The target is a gamma-glutamylcyclotransferase from Methylococcaceae, or possibly one domain of it. The binder is a nanobody, with residues numbered sequentially along its chain rather than by an antibody scheme.

Target sequence: MPLNLNRLFVYGSLKRGTDHPMHKRMLRFCSFLEPARMQGYLYQLEGYPGAVQTGDDQWIQGELYRIEQAVGLFDLLDGYEECSKAFKPPHEYTREAIEVITESGQQLRAWVYLYNFSITGRQRIASGCY

Starting nanobody: QVQLQESGGGLVQPGGSLRLSCAASGDIFFINAVGWYRQAPGHQRELVAVKGVKGKPRYTESVKGRFTISRDNARKMVYLQMNSLKPEDTAVYYCNARLLVEVGGRIIKGDYWGQGTQVTVSS

Predicted starting complex, target first:
Amino acid sequence: MPLNLNRLFVYGSLKRGTDHPMHKRMLRFCSFLEPARMQGYLYQLEGYPGAVQTGDDQWIQGELYRIEQAVGLFDLLDGYEECSKAFKPPHEYTREAIEVITESGQQLRAWVYLYNFSITGRQRIASGCY
Amino acid sequence: QVQLQESGGGLVQPGGSLRLSCAASGDIFFINAVGWYRQAPGHQRELVAVKGVKGKPRYTESVKGRFTISRDNARKMVYLQMNSLKPEDTAVYYCNARLLVEVGGRIIKGDYWGQGTQVTVSS
């Protein structure tokens, strides 16, 4: 169980260079570190992506952030992803600690929001880049 | 200071429609979830509708298909469109919001309620 995990991996609308307002909001609580990648398949959903973790040689390209204020960050993001205690299960996304590989080559653990529903009929984003 | 103010209640005939509005004001950083609750005399306050940011609205069974919750984040407004009203819908309706608010340079989580608006459906 990760007791002092202070990294966040994002792969979709929360990345730099999007027009998504949540990117600016999350920066109140965290700061950009570097690009990173995780093993997984990326799927196109209704206007946003979902990541499913795998051990296959398939990669999702994303960004790693240092968490500066964990309580505020998770109050924001668990609410946004509708997986806080205020939302009745089942949740479309769950927050999990997983391994990522940074652009600089480090292997470390980060929090990530993984898609938790069926991917049947969903279009895969083969590039792994949203 | 965060405040929620409901409006749009009133007297309506069975089968009629009303649109409730809720205006949120104050130093709001983010609106996580909005909802409408109601309370009839002698009853506990019950959930009517709730809407997060991304997911579909959720409704109590007795109002499904008749009521629609919506939110306008730019105007900080929450709405409840109530169609096909029945006498059992008579109640005080309360706006609820789960917010992140800025207090003294800090962001904190809060759960806020309006003062209520009366809806009366007379047969």

The site on the target is largely helical, with M22, R25, R28 and F29 in one stretch and D75, L76, G79, Y80 and E81 in another. Loop residues including Y48, E82, A86, F87 and K88 lie alongside, as does Y93 in a strand. All three of the nanobody's binding loops, CDR1, CDR2 and CDR3, reach this surface.

All structures and outcomes here come from computation, and none from measurement. Each round makes one or more mutations in the reference, meaning the best nanobody so far, which at first is the starting one.

What happens when CDR3 takes L100F+E102T?

Prediction: The variant scores below the reference. Before the change, binder L100 rests against target D75 and L76, and binder E102 forms a salt bridge with target R28. Threonine cannot supply that negative charge, and phenylalanine needs more room than leucine. Either could matter, but the variant has no reliable modelled pose, and this round cannot separate the two.

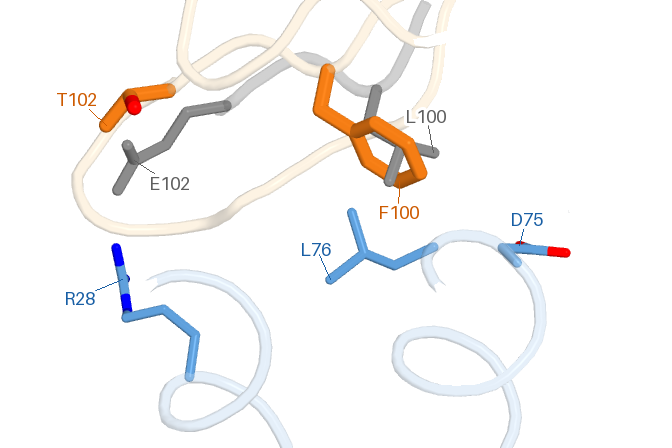
L100F+E102T near target R28, D75 and L76, with old side chains in gray, new ones in orange and target residues in blue. Only one of the repeated predictions is pictured each time, with dashes for its possible hydrogen bonds; the description keeps to bonds found in a majority of the models.

How does F30T, in CDR1, fare?

Prediction: It scores far below the reference. The ring of binder F30 sits among target M22, R25, L76 and Y80, where it can cover nonpolar surface. With the small, polar threonine, the complex cannot be modelled with confidence. The likely reason is that threonine leaves much of this space unfilled.

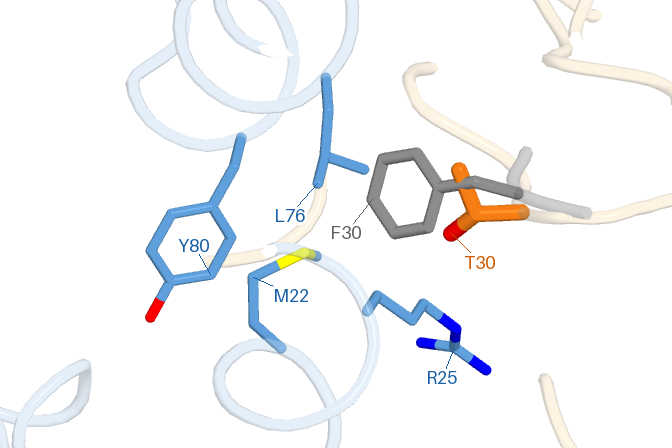
F30T with target M22, R25, L76 and Y80.

What about N32S, in the same loop?

Prediction: This design scores far above the reference and takes its place. Binder N32 touches target G79 and hydrogen-bonds to the backbone of target D75. Serine keeps the first contact and gives up the second, while binder F29 gains a backbone hydrogen bond to target R25. The shorter side chain may let CDR1 settle more comfortably against the helices, so losing a hydrogen bond need not be a setback.

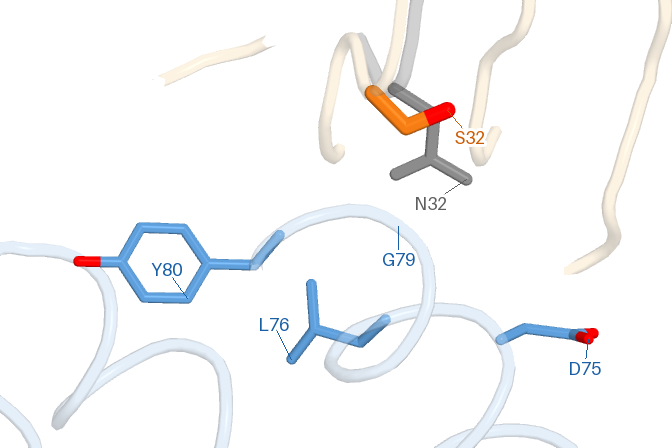
N32S with target D75, L76, G79 and Y80.

With S32 in place, what comes of V53T+L100F, spanning CDR2 and CDR3?

Prediction: The pair scores below the reference. Binder T53, like valine, lies against target Y80 and makes a backbone hydrogen bond to target E82. Binder F100 still meets target D75 and L76. The visible loss is elsewhere, as binder F29 parts from the target's own F29. That suggests a shift in the fit, which cannot be assigned to either mutation from this round.

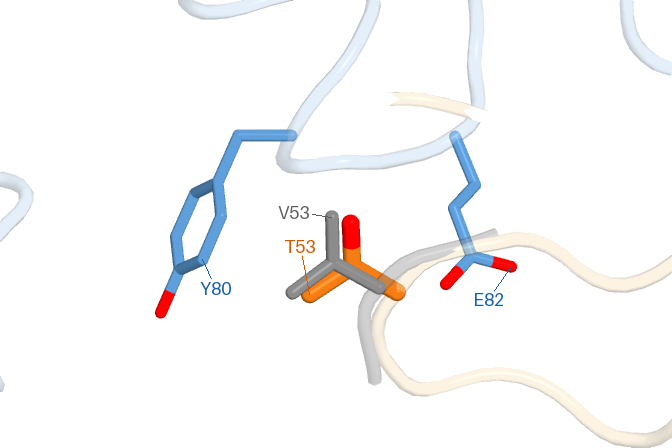
V53T with target Y80 and E82.

Where does S32N+K54V, in CDR1 and CDR2, land?

Prediction: It lands far below the reference. Binder K54 lies along target Y48, Y80, E81 and Y93, forming a salt bridge with E81 and a backbone hydrogen bond with E82. Valine has neither the reach nor the charge of lysine. However, S32N also undoes the earlier gain, so the drop cannot be laid on K54V alone. No dependable pose emerges to show the new contacts.

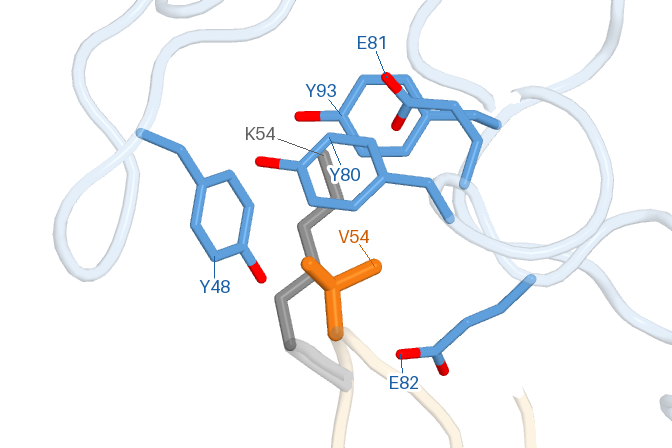
K54V laid onto the earlier design's pose, with target Y48, Y80, E81, E82 and Y93.

What is the effect of K56G in CDR2?

Prediction: The variant scores below the reference. Neither lysine nor glycine at binder position 56 holds a lasting contact with the target, so contacts do not explain the result. Glycine may loosen the loop, or the lysine's charge may help at a distance near acidic target residues.

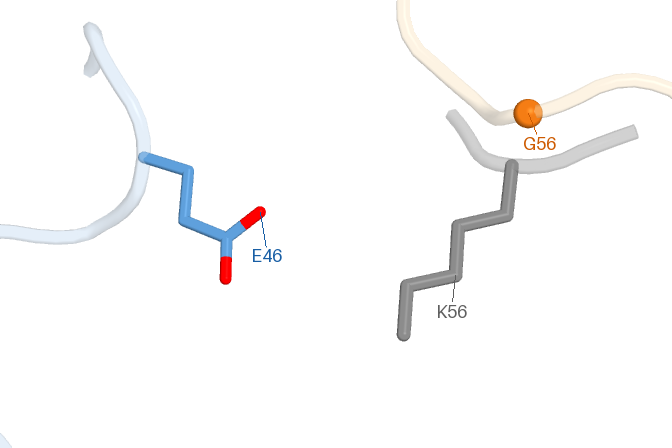
K56G with target E46.

How does G52K+R98S, in CDR2 and CDR3, compare?

Prediction: The combination scores far below the reference. Binder G52 only grazes target E82 and F87, while binder R98 touches target A86 and hydrogen-bonds to its backbone. One mutation adds a long side chain where there was none, and the other cuts one short. The variant's placement is too uncertain to show which matters.

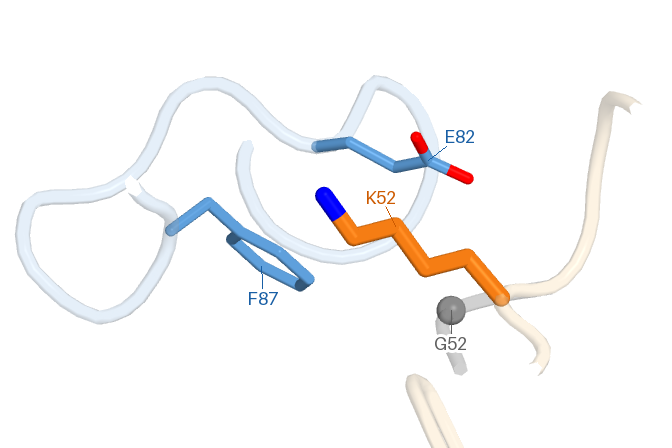
G52K with target E82 and F87.

And G52K by itself?

Prediction: It too scores far below the reference, again without a trustworthy pose. G52K is therefore enough to cause a large drop, whatever R98S contributes. The glycine's faint contact with target E82 and F87 may mark a spot with little room for a side chain, or the loop may need a backbone shape that glycine adopts easily.

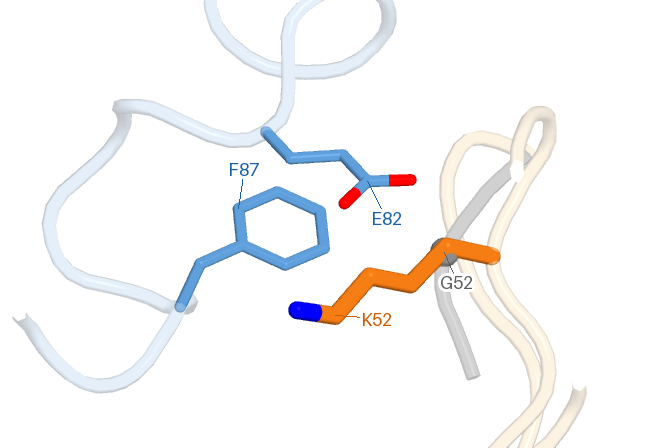
G52K, made alone, with target E82 and F87.

What does L100F do on its own?

Prediction: The single mutation scores far below the reference. Phenylalanine touches target D75 and L76 just as leucine does, but binder F29 again loses target F29. The wider, stiffer ring plausibly disturbs the neighboring fit. L100F could thus account for both earlier setbacks that included it, though the contacts do not show why the drop is smaller alongside V53T.

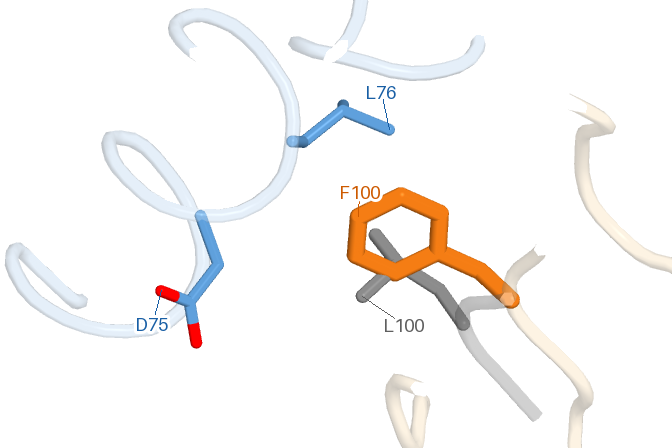
L100F with target D75 and L76.

What follows from K109P in CDR3?

Prediction: The variant scores about level with the reference, which stays. Binder K109 lies against target D75 and forms a salt bridge with it, whereas proline hardly reaches it. The backbone hydrogen bond from binder G105 to target R28 also disappears. These interactions may be worth little, as exposed ones often are when water competes, or proline's rigidity may offset their loss.

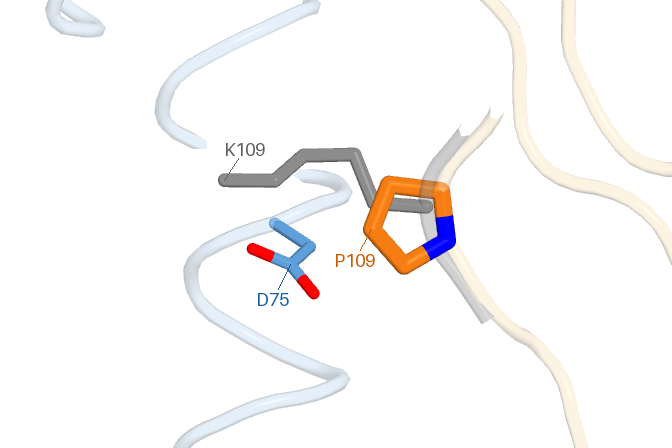
K109P with target D75.

How about I107V+K109L, both in CDR3?

Prediction: Together they score above the reference and become the new one. Binder I107 touches target R28 and F29, while the smaller valine touches only F29. Binder L109 stays against target D75 without the salt bridge, and binder S32 loses contact with target G79. The lost contacts do not explain the gain, and neither mutation can claim it alone. As with proline, the design seems to manage without a positive charge at 109.

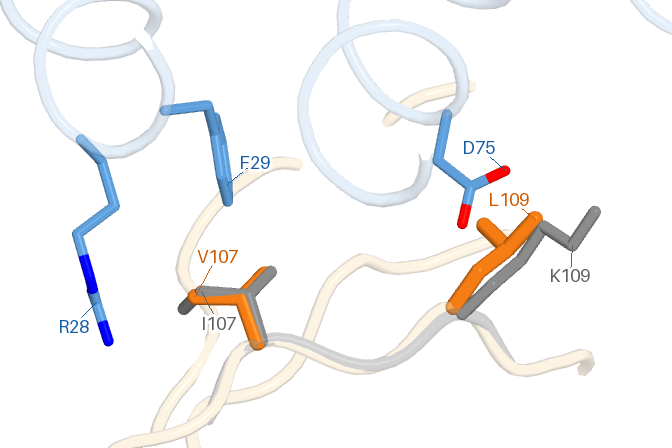
I107V+K109L with target R28, F29 and D75.

Building on S32, V107 and L109, what does R98D in CDR3 bring?

Prediction: It scores above the reference and is carried forward. Binder R98 leans on target A86, which aspartate only brushes. Since contact shrinks, the benefit may come from removing a bulky, positive side chain, or from adding a negative one near the target loop that carries K88.

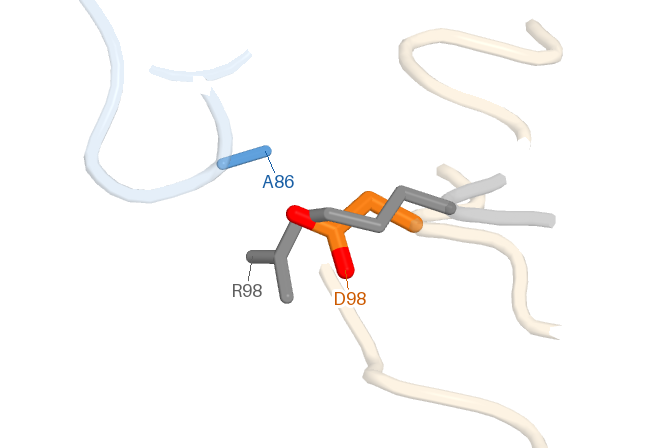
R98D with target A86.

What if that position changes again, with D98S?

Prediction: Serine scores neither clearly above nor below the reference, so D98 stays. Both residues make only glancing contact with target A86. Because a neutral residue does about as well as an acidic one, the previous gain more likely comes from losing arginine's bulk or charge than from gaining a negative charge.

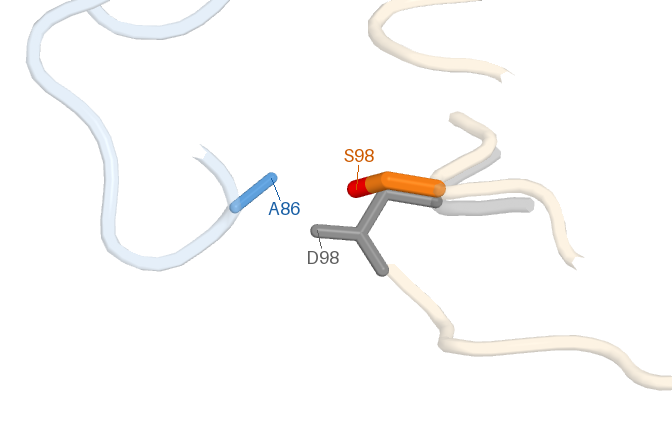
D98S with target A86.

How does the design respond to A33W in CDR1?

Prediction: The variant scores far below the reference. Binder A33 sets its methyl group against target F87, and tryptophan reaches both F87 and A86. The large ring probably crowds this target loop or strains the nanobody around it. Touching more of the target does not necessarily mean fitting it better.

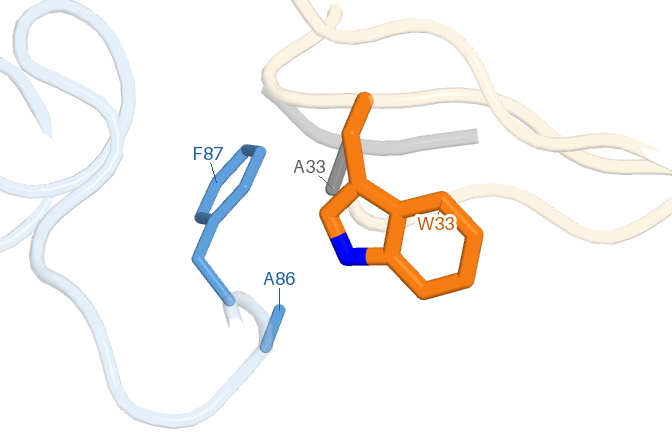
A33W with target A86 and F87.

What does V53H do in CDR2?

Prediction: It scores about the same as the reference, and V53 is retained. Histidine, like valine and threonine, lies against target Y80 and keeps the backbone hydrogen bond to target E82. That bond needs no particular side chain, which may explain why the position accepts a different shape.

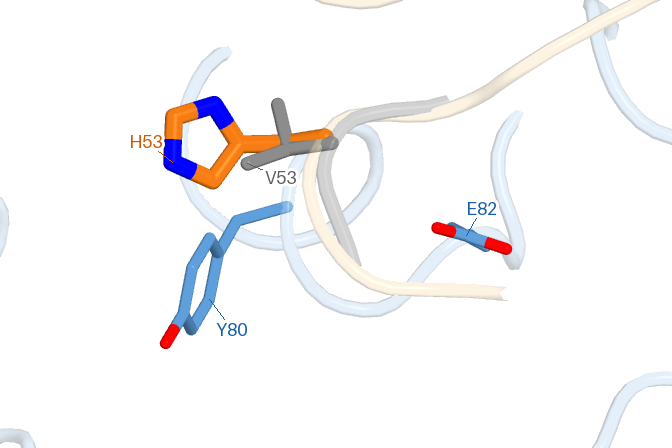
V53H with target Y80 and E82.

The best design overall carries N32S+R98D+I107V+K109L. It scores far above the starting nanobody, and its predicted interface is confident.

Final nanobody: QVQLQESGGGLVQPGGSLRLSCAASGDIFFISAVGWYRQAPGHQRELVAVKGVKGKPRYTESVKGRFTISRDNARKMVYLQMNSLKPEDTAVYYCNADLLVEVGGRVILGDYWGQGTQVTVSS

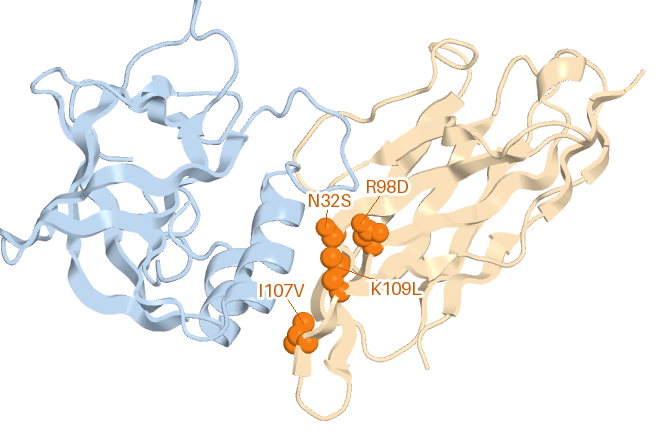
The whole final complex, with the target in pale blue, the binder in pale orange and side chains that differ from the start as orange spheres.

Against this target, the predictions favor a large nonpolar side chain at binder position 30, where phenylalanine sits among target M22, R25, L76 and Y80. They prefer leucine to phenylalanine at binder 100, against target D75 and L76, with binder F29 still meeting target F29. CDR2 holds target E82 through the backbone of binder residues 53 to 55, with some freedom of side chain at 53. The best design also keeps salt bridges from binder K54 to target E81 and from binder E102 to target R28, though neither is tested in isolation.

Elsewhere on the binder, the predictions mostly favor small residues: serine at 32, alanine at 33, glycine at 52, and aspartate or serine at 98. Valine at 107 and leucine at 109 are favored as a pair, with no need for a salt bridge to target D75. The changes to avoid are added bulk at 33, 52 or 100, a small polar residue at 30, and glycine in place of K56.